# Side-chain replacements in a nanobody directed at a DUF1285 protein

Target, a DUF1285 domain-containing protein from Gammaproteobacteria: MTDKLDTLAGALPAGKGKAEADWNPPLSGHLDMCIGRDGNWFYQGEPMVREVLVKLFAGILRLEQGCYYLVTPVEKYSITVDGLPFVSRQLEVRDPGPHQQVVVTSNVGDVVVLGSEHPLCFRPAGNAEAVPCIHVRDGLYMLLQRSHFYQLAEMALEQSGDSDSIPGILSCGMLFALHV

Starting nanobody and first template, numbered sequentially along the chain: QVQLVESGGGSVQAGGSLRLSCAASGQTPYFLAMGWFRQAPGKEREGVAALSVFSPRTYYADSVKGRFTVSLDNAKNTVYLQMNSLKPEDTALYYCAALSGLTRRFLNPETYAYWGQGTQVTVSA

Computed backbone of the complex, before any changes:
């Protein structure tokens, strides 16, 4: 049925892909929606296959006091997130060298540059050991998938030369450690 | 919890071969290095062979170069040590170890955070 998800999507202003901080409706309930550890979305246990809809809902995701919500101008629903809500899909290094930028794209289309606004850190993901992740917005993080983390580790090792300092990855003039 | 479990140890005559295996299980972090270390009675633990998980780099102690080969099977989360042309001085308790931090000192046991229980290798003259 198209009812609940299509109604929720229809309540969003056209052309807006991100939640606005001033949307603060009362809690409307809980959706049986889950974001899995691999970044796949499920509604009522079924995979959400409409990518445009997934990206739209990712844009209205908000974290408040340890709980995840989908928020529109008029409704707010809690959802389940198993680990982190986003996963890295593409990693690109621009202008290699002292002014380089590490650019990461999430599975839902967020594009961030590793730096002071989007730091790399290590966070618990469920009961697992801490995982490398990048801050996207408002306390929402993307998991840096294994291949992207290894790409950064190789670059960091090459950049450190013969130094005894702990190797790290440079982006936007900041050095980020690749260690918990 | 992360577990490293060694197998393949045993007794062999000098000149023989053994293959050690180490399987990682549990919710493992993104390991950046895995390696083999050994400790003979009365001696300090020393690096034997190690590899970078993210590149084709391998590292060997001088005493084992040309005789030992370290390799990784990512699909099975298993690191191997093929030991050929064994000598009595290779007799030791062999440990598997892993590291989730970036290092340049792949054979230094002090940099490794995850350790197995060890498997005994005994080489008789």
């Amino acid at each position: 049925m198209t009812d609940k998800l299509d109604t929720l999507a229809g309540a969003l202003p056209a052309g807006k892909g991100k939640a606005e901080a001033d949307w603060n409706p009362p809690l409307s309930g809980h959706l049986d929606m889950c974001i899995g550890r691999d970044g796949n979305w499920f509604y009522q246990g079924e995979p959400m296959v409409r990518e445009v809809l997934v990206k739209l809902f990712a844009g209205i995701l908000r974290l408040e006091q340890g709980c995840y919500y989908l928020v529109t101008p008029v409704e707010k629903y809690s959802i389940t997130v198993d680990g982190l809500p986003f996963v890295s899909r593409q990693l690109e290094v621009r202008d290699p060298g002292p002014h380089q930028q590490v650019v990461v794209t999430s599975n839902v289309g967020d594009v961030v540059v590793l730096g002071s606004e989007h730091p790399l850190c290590f966070r618990p993901a469920g009961n697992a050991e801490a995982v490398p992740c990048i801050h996207v917005r408002d306390g929402l993080y993307m998991l840096l998938q294994r291949s992207h983390f290894y790409q950064l580790a190789e670059m960091a090792l090459e950049q450190s030369g013969d130094s005894d300092s702990i190797p790290g990855i440079l982006s936007c003039g900041m050095l980020f450690a690749l260690h918990v | 919890q992360v577990q490293l479990v060694e197998s393949g140890g045993g007794s062999v005559q000098a000149g023989g071969s053994l293959r050690l295996s180490c399987a990682a299980s549990g919710q493992t972090p993104y390991f950046l290095a895995m390696g083999w270390f050994r400790q003979a009675p009365g001696k300090e633990r020393e690096g034997v062979a190690a590899l970078s998980v993210f590149s084709p780099r391998t590292y060997y102690a001088d005493s084992v170069k040309g005789r030992f080969t370290v390799s990784l099977d990512n699909a099975k989360n298993t690191v191997y040590l093929q030991m050929n042309s064994l000598k009595p001085e290779d007799t030791a308790l062999y440990y598997c170890a892993a590291l989730s931090g970036l290092t340049r000192r792949f054979l230094n046991p002090e940099t490794y955070a995850y350790w197995g229980q060890g498997t005994q290798v005994t080489v008789s003259a």

All structures and binding effects described here, however plausible, are computed predictions and have not been measured.

## R57K

With R57K applied, binding to the target is presumably maintained. R57, in CDR2, only grazes target L157 and E158, and the shorter lysine keeps the charge but makes no steady contact. The position appears to contribute little at this stage, and the template is unchanged.

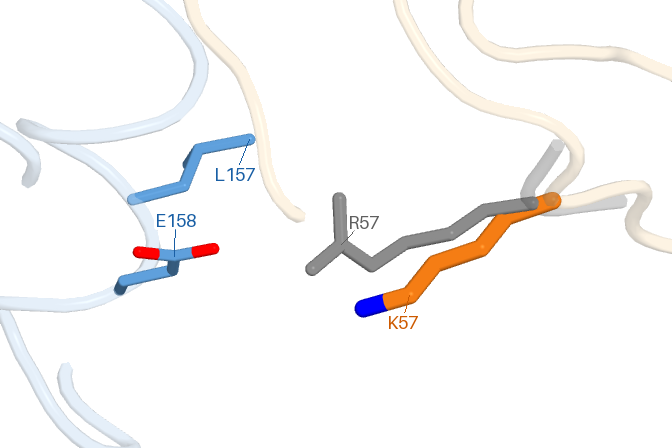
R57K beside target L157 and E158, with the old side chain gray, the new one orange and target residues blue. In every panel, a dashed line is a polar contact in that particular model; a bond that most other predictions lack is treated as absent in the text.

## F54I and T103S

Should the binder carry F54I and T103S, its predicted affinity will fall. F54, in CDR2, lies against Y150, A153, E154 and L157 of a target helix, whereas isoleucine no longer reaches E154. CDR3 position 103 is marginal as either threonine or serine. Loss of the broad aromatic ring is the likelier cause, although the replacements are not tested separately. Neither is kept.

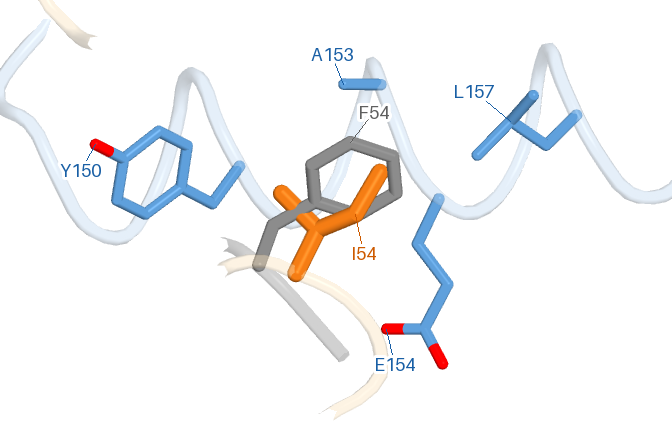
F54I with target Y150, A153, E154 and L157.

## M34Y and G101S

The M34Y/G101S mutant looks, in the model, like a better binder than the template. In CDR3, G101 scarcely meets target L178 and H179, while serine rests against H179. CDR1 position 34 makes no steady target contact before or after. Serine may add contact and restrain the loop, but an indirect effect of tyrosine cannot be excluded. This mutant becomes the template.

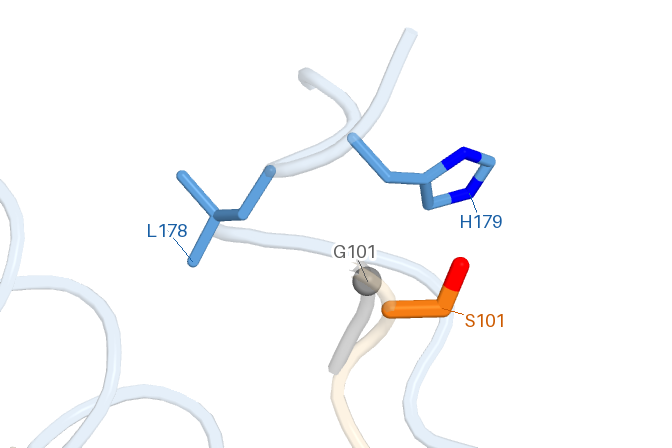
G101S near target L178 and H179.

## G26Y and S55N

There is reason to expect that G26Y and S55N make binding neither stronger nor weaker. Tyrosine at CDR1 position 26 finds no steady partner, just as glycine found none. In CDR2, N55 lies against target E154, which serine only brushed. Binder Y30 meanwhile gains target V131 but loses Q145 and a hydrogen bond to the R146 backbone, so the changes may offset one another. The template stands.

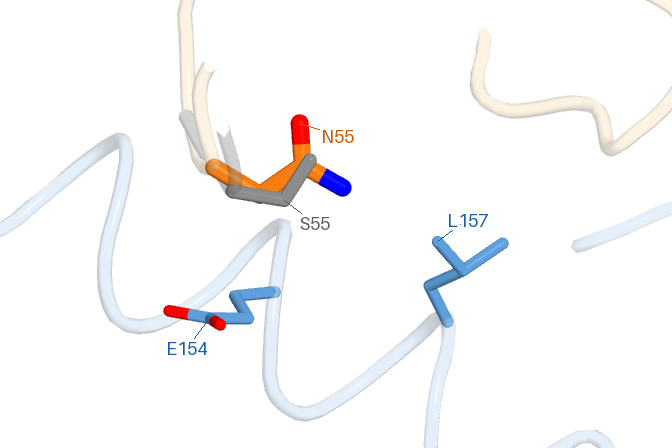
S55N near target E154 and L157.

## P29K and F54N

With P29K and F54N, the binder likely ranks far below the template in predicted affinity. In CDR1, P29 rests on target E129, whereas K29 hydrogen-bonds through its backbone to target R146 and Y150. N54 retains only Y150 of the four helix residues that phenylalanine covers. A small polar side chain probably suits this largely nonpolar patch poorly, and lysine near R146 may add repulsion. Both are discarded.

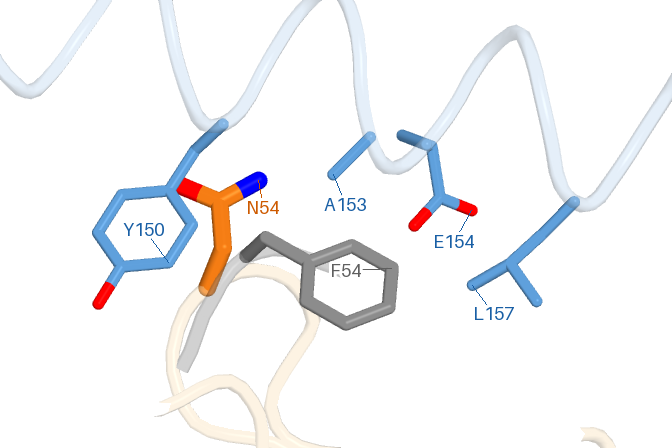
F54N with target Y150, A153, E154 and L157.

## F31L and S101I

Binding is presumably maintained once F31L and S101I are applied. CDR1 residue 31 hydrogen-bonds to target Y150 through its backbone, which leucine does as well as phenylalanine. I101 touches target H179 more lightly than serine does, so added nonpolar bulk brings no evident benefit. The template is retained.

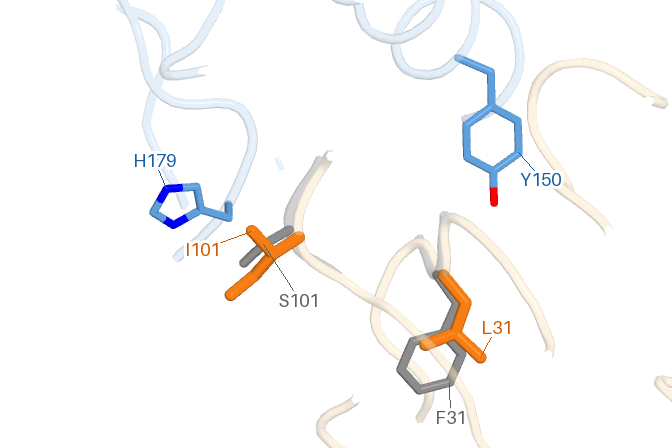
F31L and S101I with target Y150 and H179.

## P29H and L102F

Should the binder carry P29H and L102F, its affinity is expected to fall sharply. H29 trades proline's contact with target E129 for hydrogen bonds to R146 and Y150, while binder Y30 loses its bond to the R146 backbone. In CDR3, F102 keeps leucine's contacts with target A153, A156 and I166 and adds L157. These contacts do not readily explain so large a loss, though the rigid ring may fit less comfortably than leucine. Neither replacement is adopted.

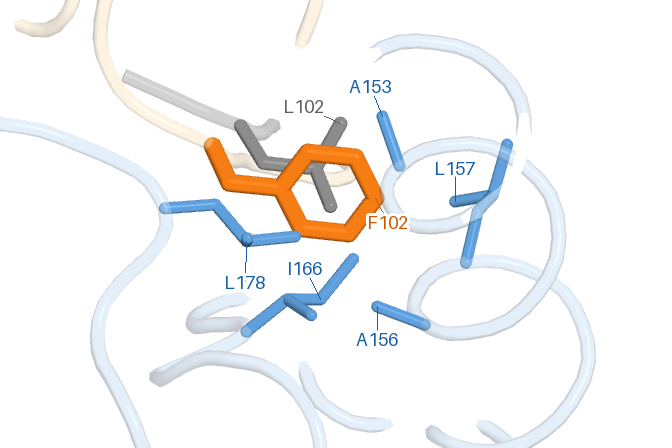
L102F among target A153, A156, L157, I166 and L178.

## P29D and F31L

The P29D/F31L mutant is modelled as a better binder than the template. D29 gives up proline's contact with target E129 and forms backbone hydrogen bonds to R146 and Y150. L31 keeps its backbone bond to Y150, and binder Y30 gains target V131 while losing its bond to the R146 backbone.

Removing proline may let CDR1 settle against the helix, although the same backbone bonds did not rescue the K29 and H29 mutants. The earlier neutral pair containing F31L points toward position 29 without isolating it. Both replacements enter the template.

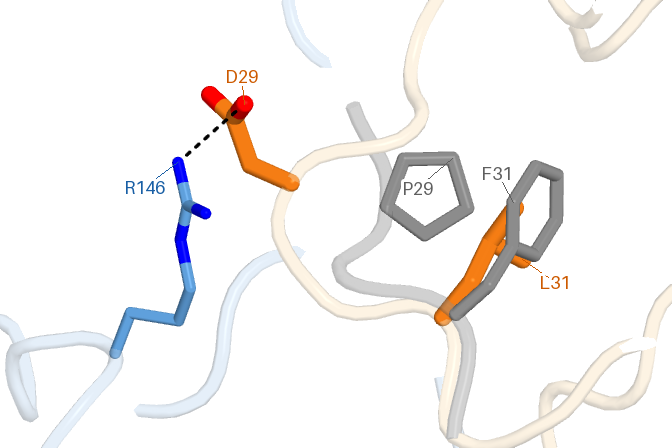
P29D and F31L with target R146, the old binder laid onto the new pose.

## L31V and R105L

There is reason to expect that L31V and R105L leave binding strength about the same. V31 preserves the backbone bond to target Y150. In CDR3, L105 loses the salt bridge that arginine makes with target D164 and finds no other steady contact. That bridge seems dispensable, perhaps because water competes for the charges. The template is unchanged.

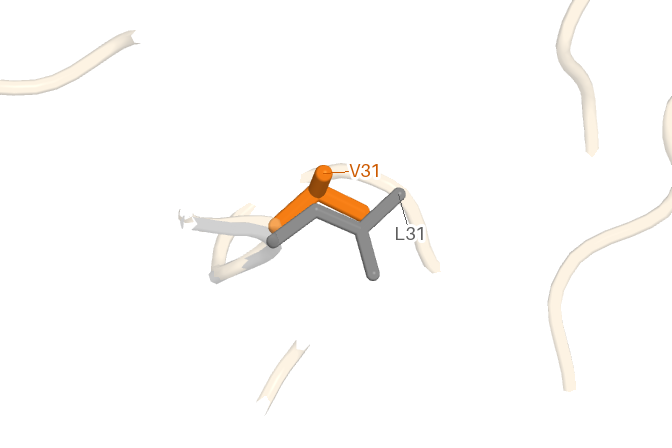
L31V, with no target residue near enough to be drawn.

## D29S

With D29S, the binder likely ranks alongside the template in predicted affinity. Serine makes the same backbone hydrogen bonds to target R146 and Y150. A negative charge therefore appears unnecessary, and a small polar residue that allows this backbone arrangement may suffice. D29 stays.

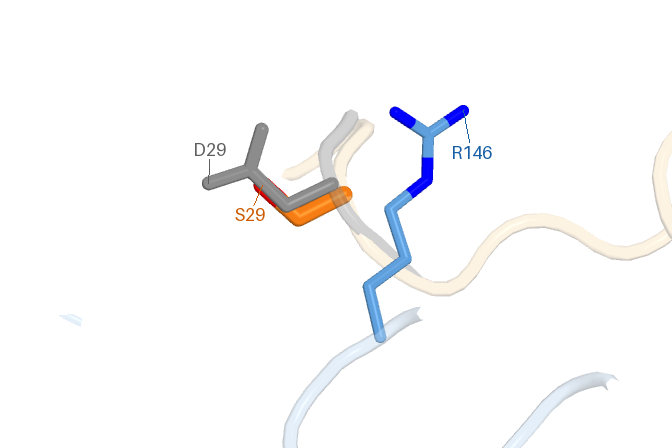
D29S beside target R146.

## S100R

With S100R applied, binding to the target is presumably enhanced. S100, in CDR3, only skims target L178, H179 and V180. Arginine forms a salt bridge with E129, hydrogen-bonds to the A130 backbone and lies against V180, and binder Y114 also gains a hydrogen bond to E129. The long, charged side chain seems well suited to bridging the target's E129 loop and its C-terminal end. R100 joins the template.

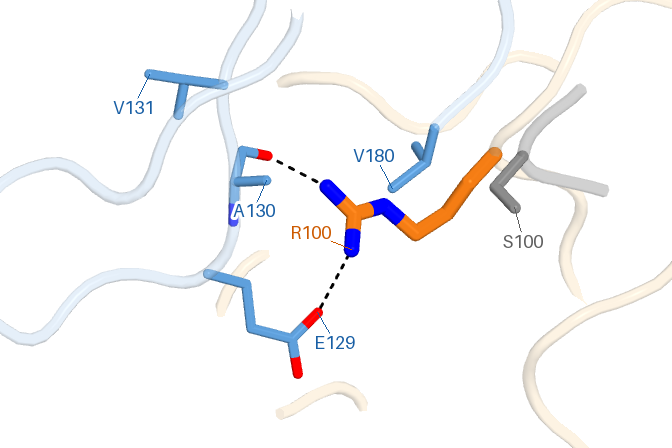
S100R with target E129, A130, V131 and V180.

## F54V and R57K

Should the binder carry F54V and R57K, its computed affinity will drop steeply. V54 keeps target A153, E154 and L157 but loses Y150. In this template R57 forms a salt bridge with E154 and rests on L157, and lysine does neither. Binder R100 and S101 also lose contacts with target V180. The earlier mutants implicate the missing ring, but R57K may no longer be harmless now that arginine is engaged. Both are rejected.

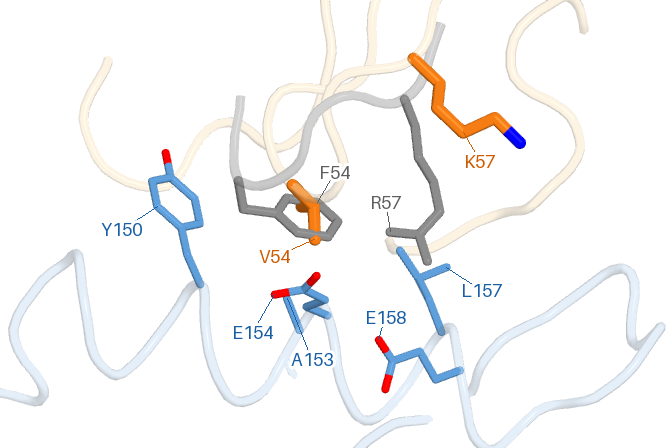
F54V and R57K with target Y150, A153, E154, L157 and E158.

## D29P and R100S

The D29P/R100S mutant, which restores two starting residues, looks in the model like a far worse binder than the template. Proline loses the backbone bonds to target R146 and Y150, and serine loses arginine's hold on E129, A130 and V180. The drop exceeds the gain from S100R alone, suggesting that position 29 also matters. The template keeps D29 and R100.

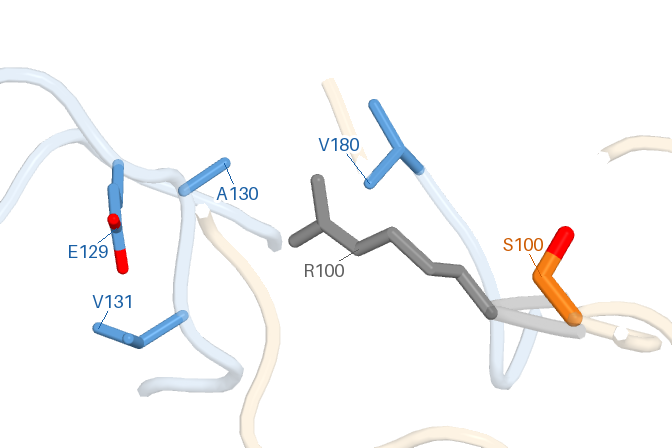
R100S with target E129, A130, V131 and V180.

## Y59F and T103V

There is reason to expect that Y59F and T103V neither strengthen nor weaken binding. In CDR2, Y59 grazes target L157, and phenylalanine makes no steady contact. V103, like threonine, just reaches target L157 and P167. Each replacement removes a hydroxyl group that apparently does little at the interface edge. Neither is carried forward.

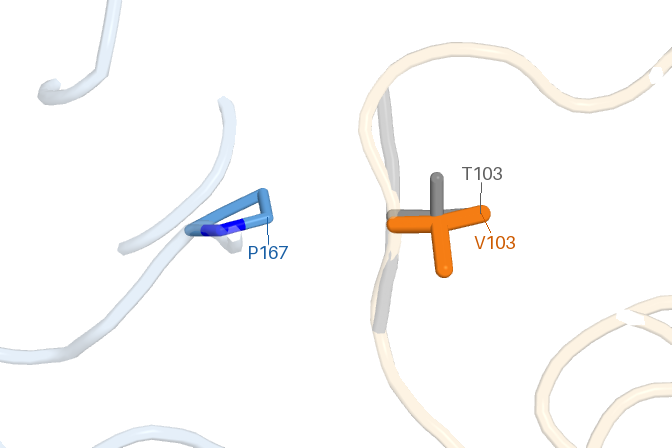
T103V near target P167.

## Y30R and L102F

With Y30R and L102F, the binder likely ranks far below the template in predicted affinity. Y30, in CDR1, nestles among target V131, P132, L143, Q145, R146 and F149. Arginine preserves its hydrogen bond to the L144 backbone but lies only against R146, a like charge. F102 touches additional target residues, A156 and L157, yet loses the backbone-to-backbone bond with L178. Both replacements plausibly contribute, and neither is kept.

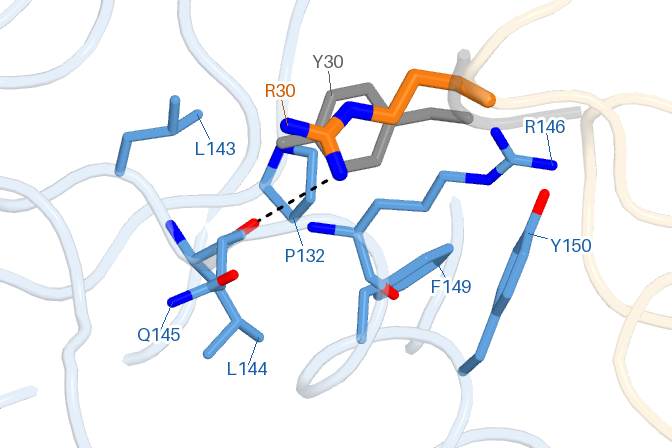
Y30R among target P132, L143, L144, Q145, R146, F149 and Y150.

## The design with P29D, F31L, M34Y, S100R and G101S

The best design overall carries these five replacements. It is predicted to bind far better than the starting nanobody, and its interface is modelled with confidence.

Final sequence: QVQLVESGGGSVQAGGSLRLSCAASGQTDYLLAYGWFRQAPGKEREGVAALSVFSPRTYYADSVKGRFTVSLDNAKNTVYLQMNSLKPEDTALYYCAALRSLTRRFLNPETYAYWGQGTQVTVSA

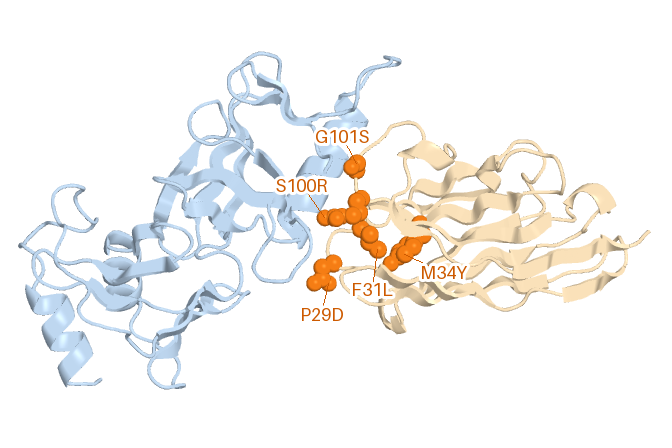
The final complex, with the target pale blue, the binder pale orange and side chains that differ from the start as orange spheres.

The predictions favor nonpolar coverage of the target helix from R146 to L157. This comes from aromatic binder residues, Y30 beside target P132 and F149 and F54 across Y150 to L157, together with L102 between target A153, P167 and L178. They also favor a small polar residue at binder position 29, with its backbone bonded to target R146 and Y150, and arginine at 100 to engage target E129, A130 and V180. Binder R57, paired with target E154, is worth retaining, while positions 31 and 105 appear tolerant.

The predictions disfavor smaller residues at 54, arginine at 30, phenylalanine at 102, and proline, lysine or histidine at 29, although each of these was tested only alongside another replacement.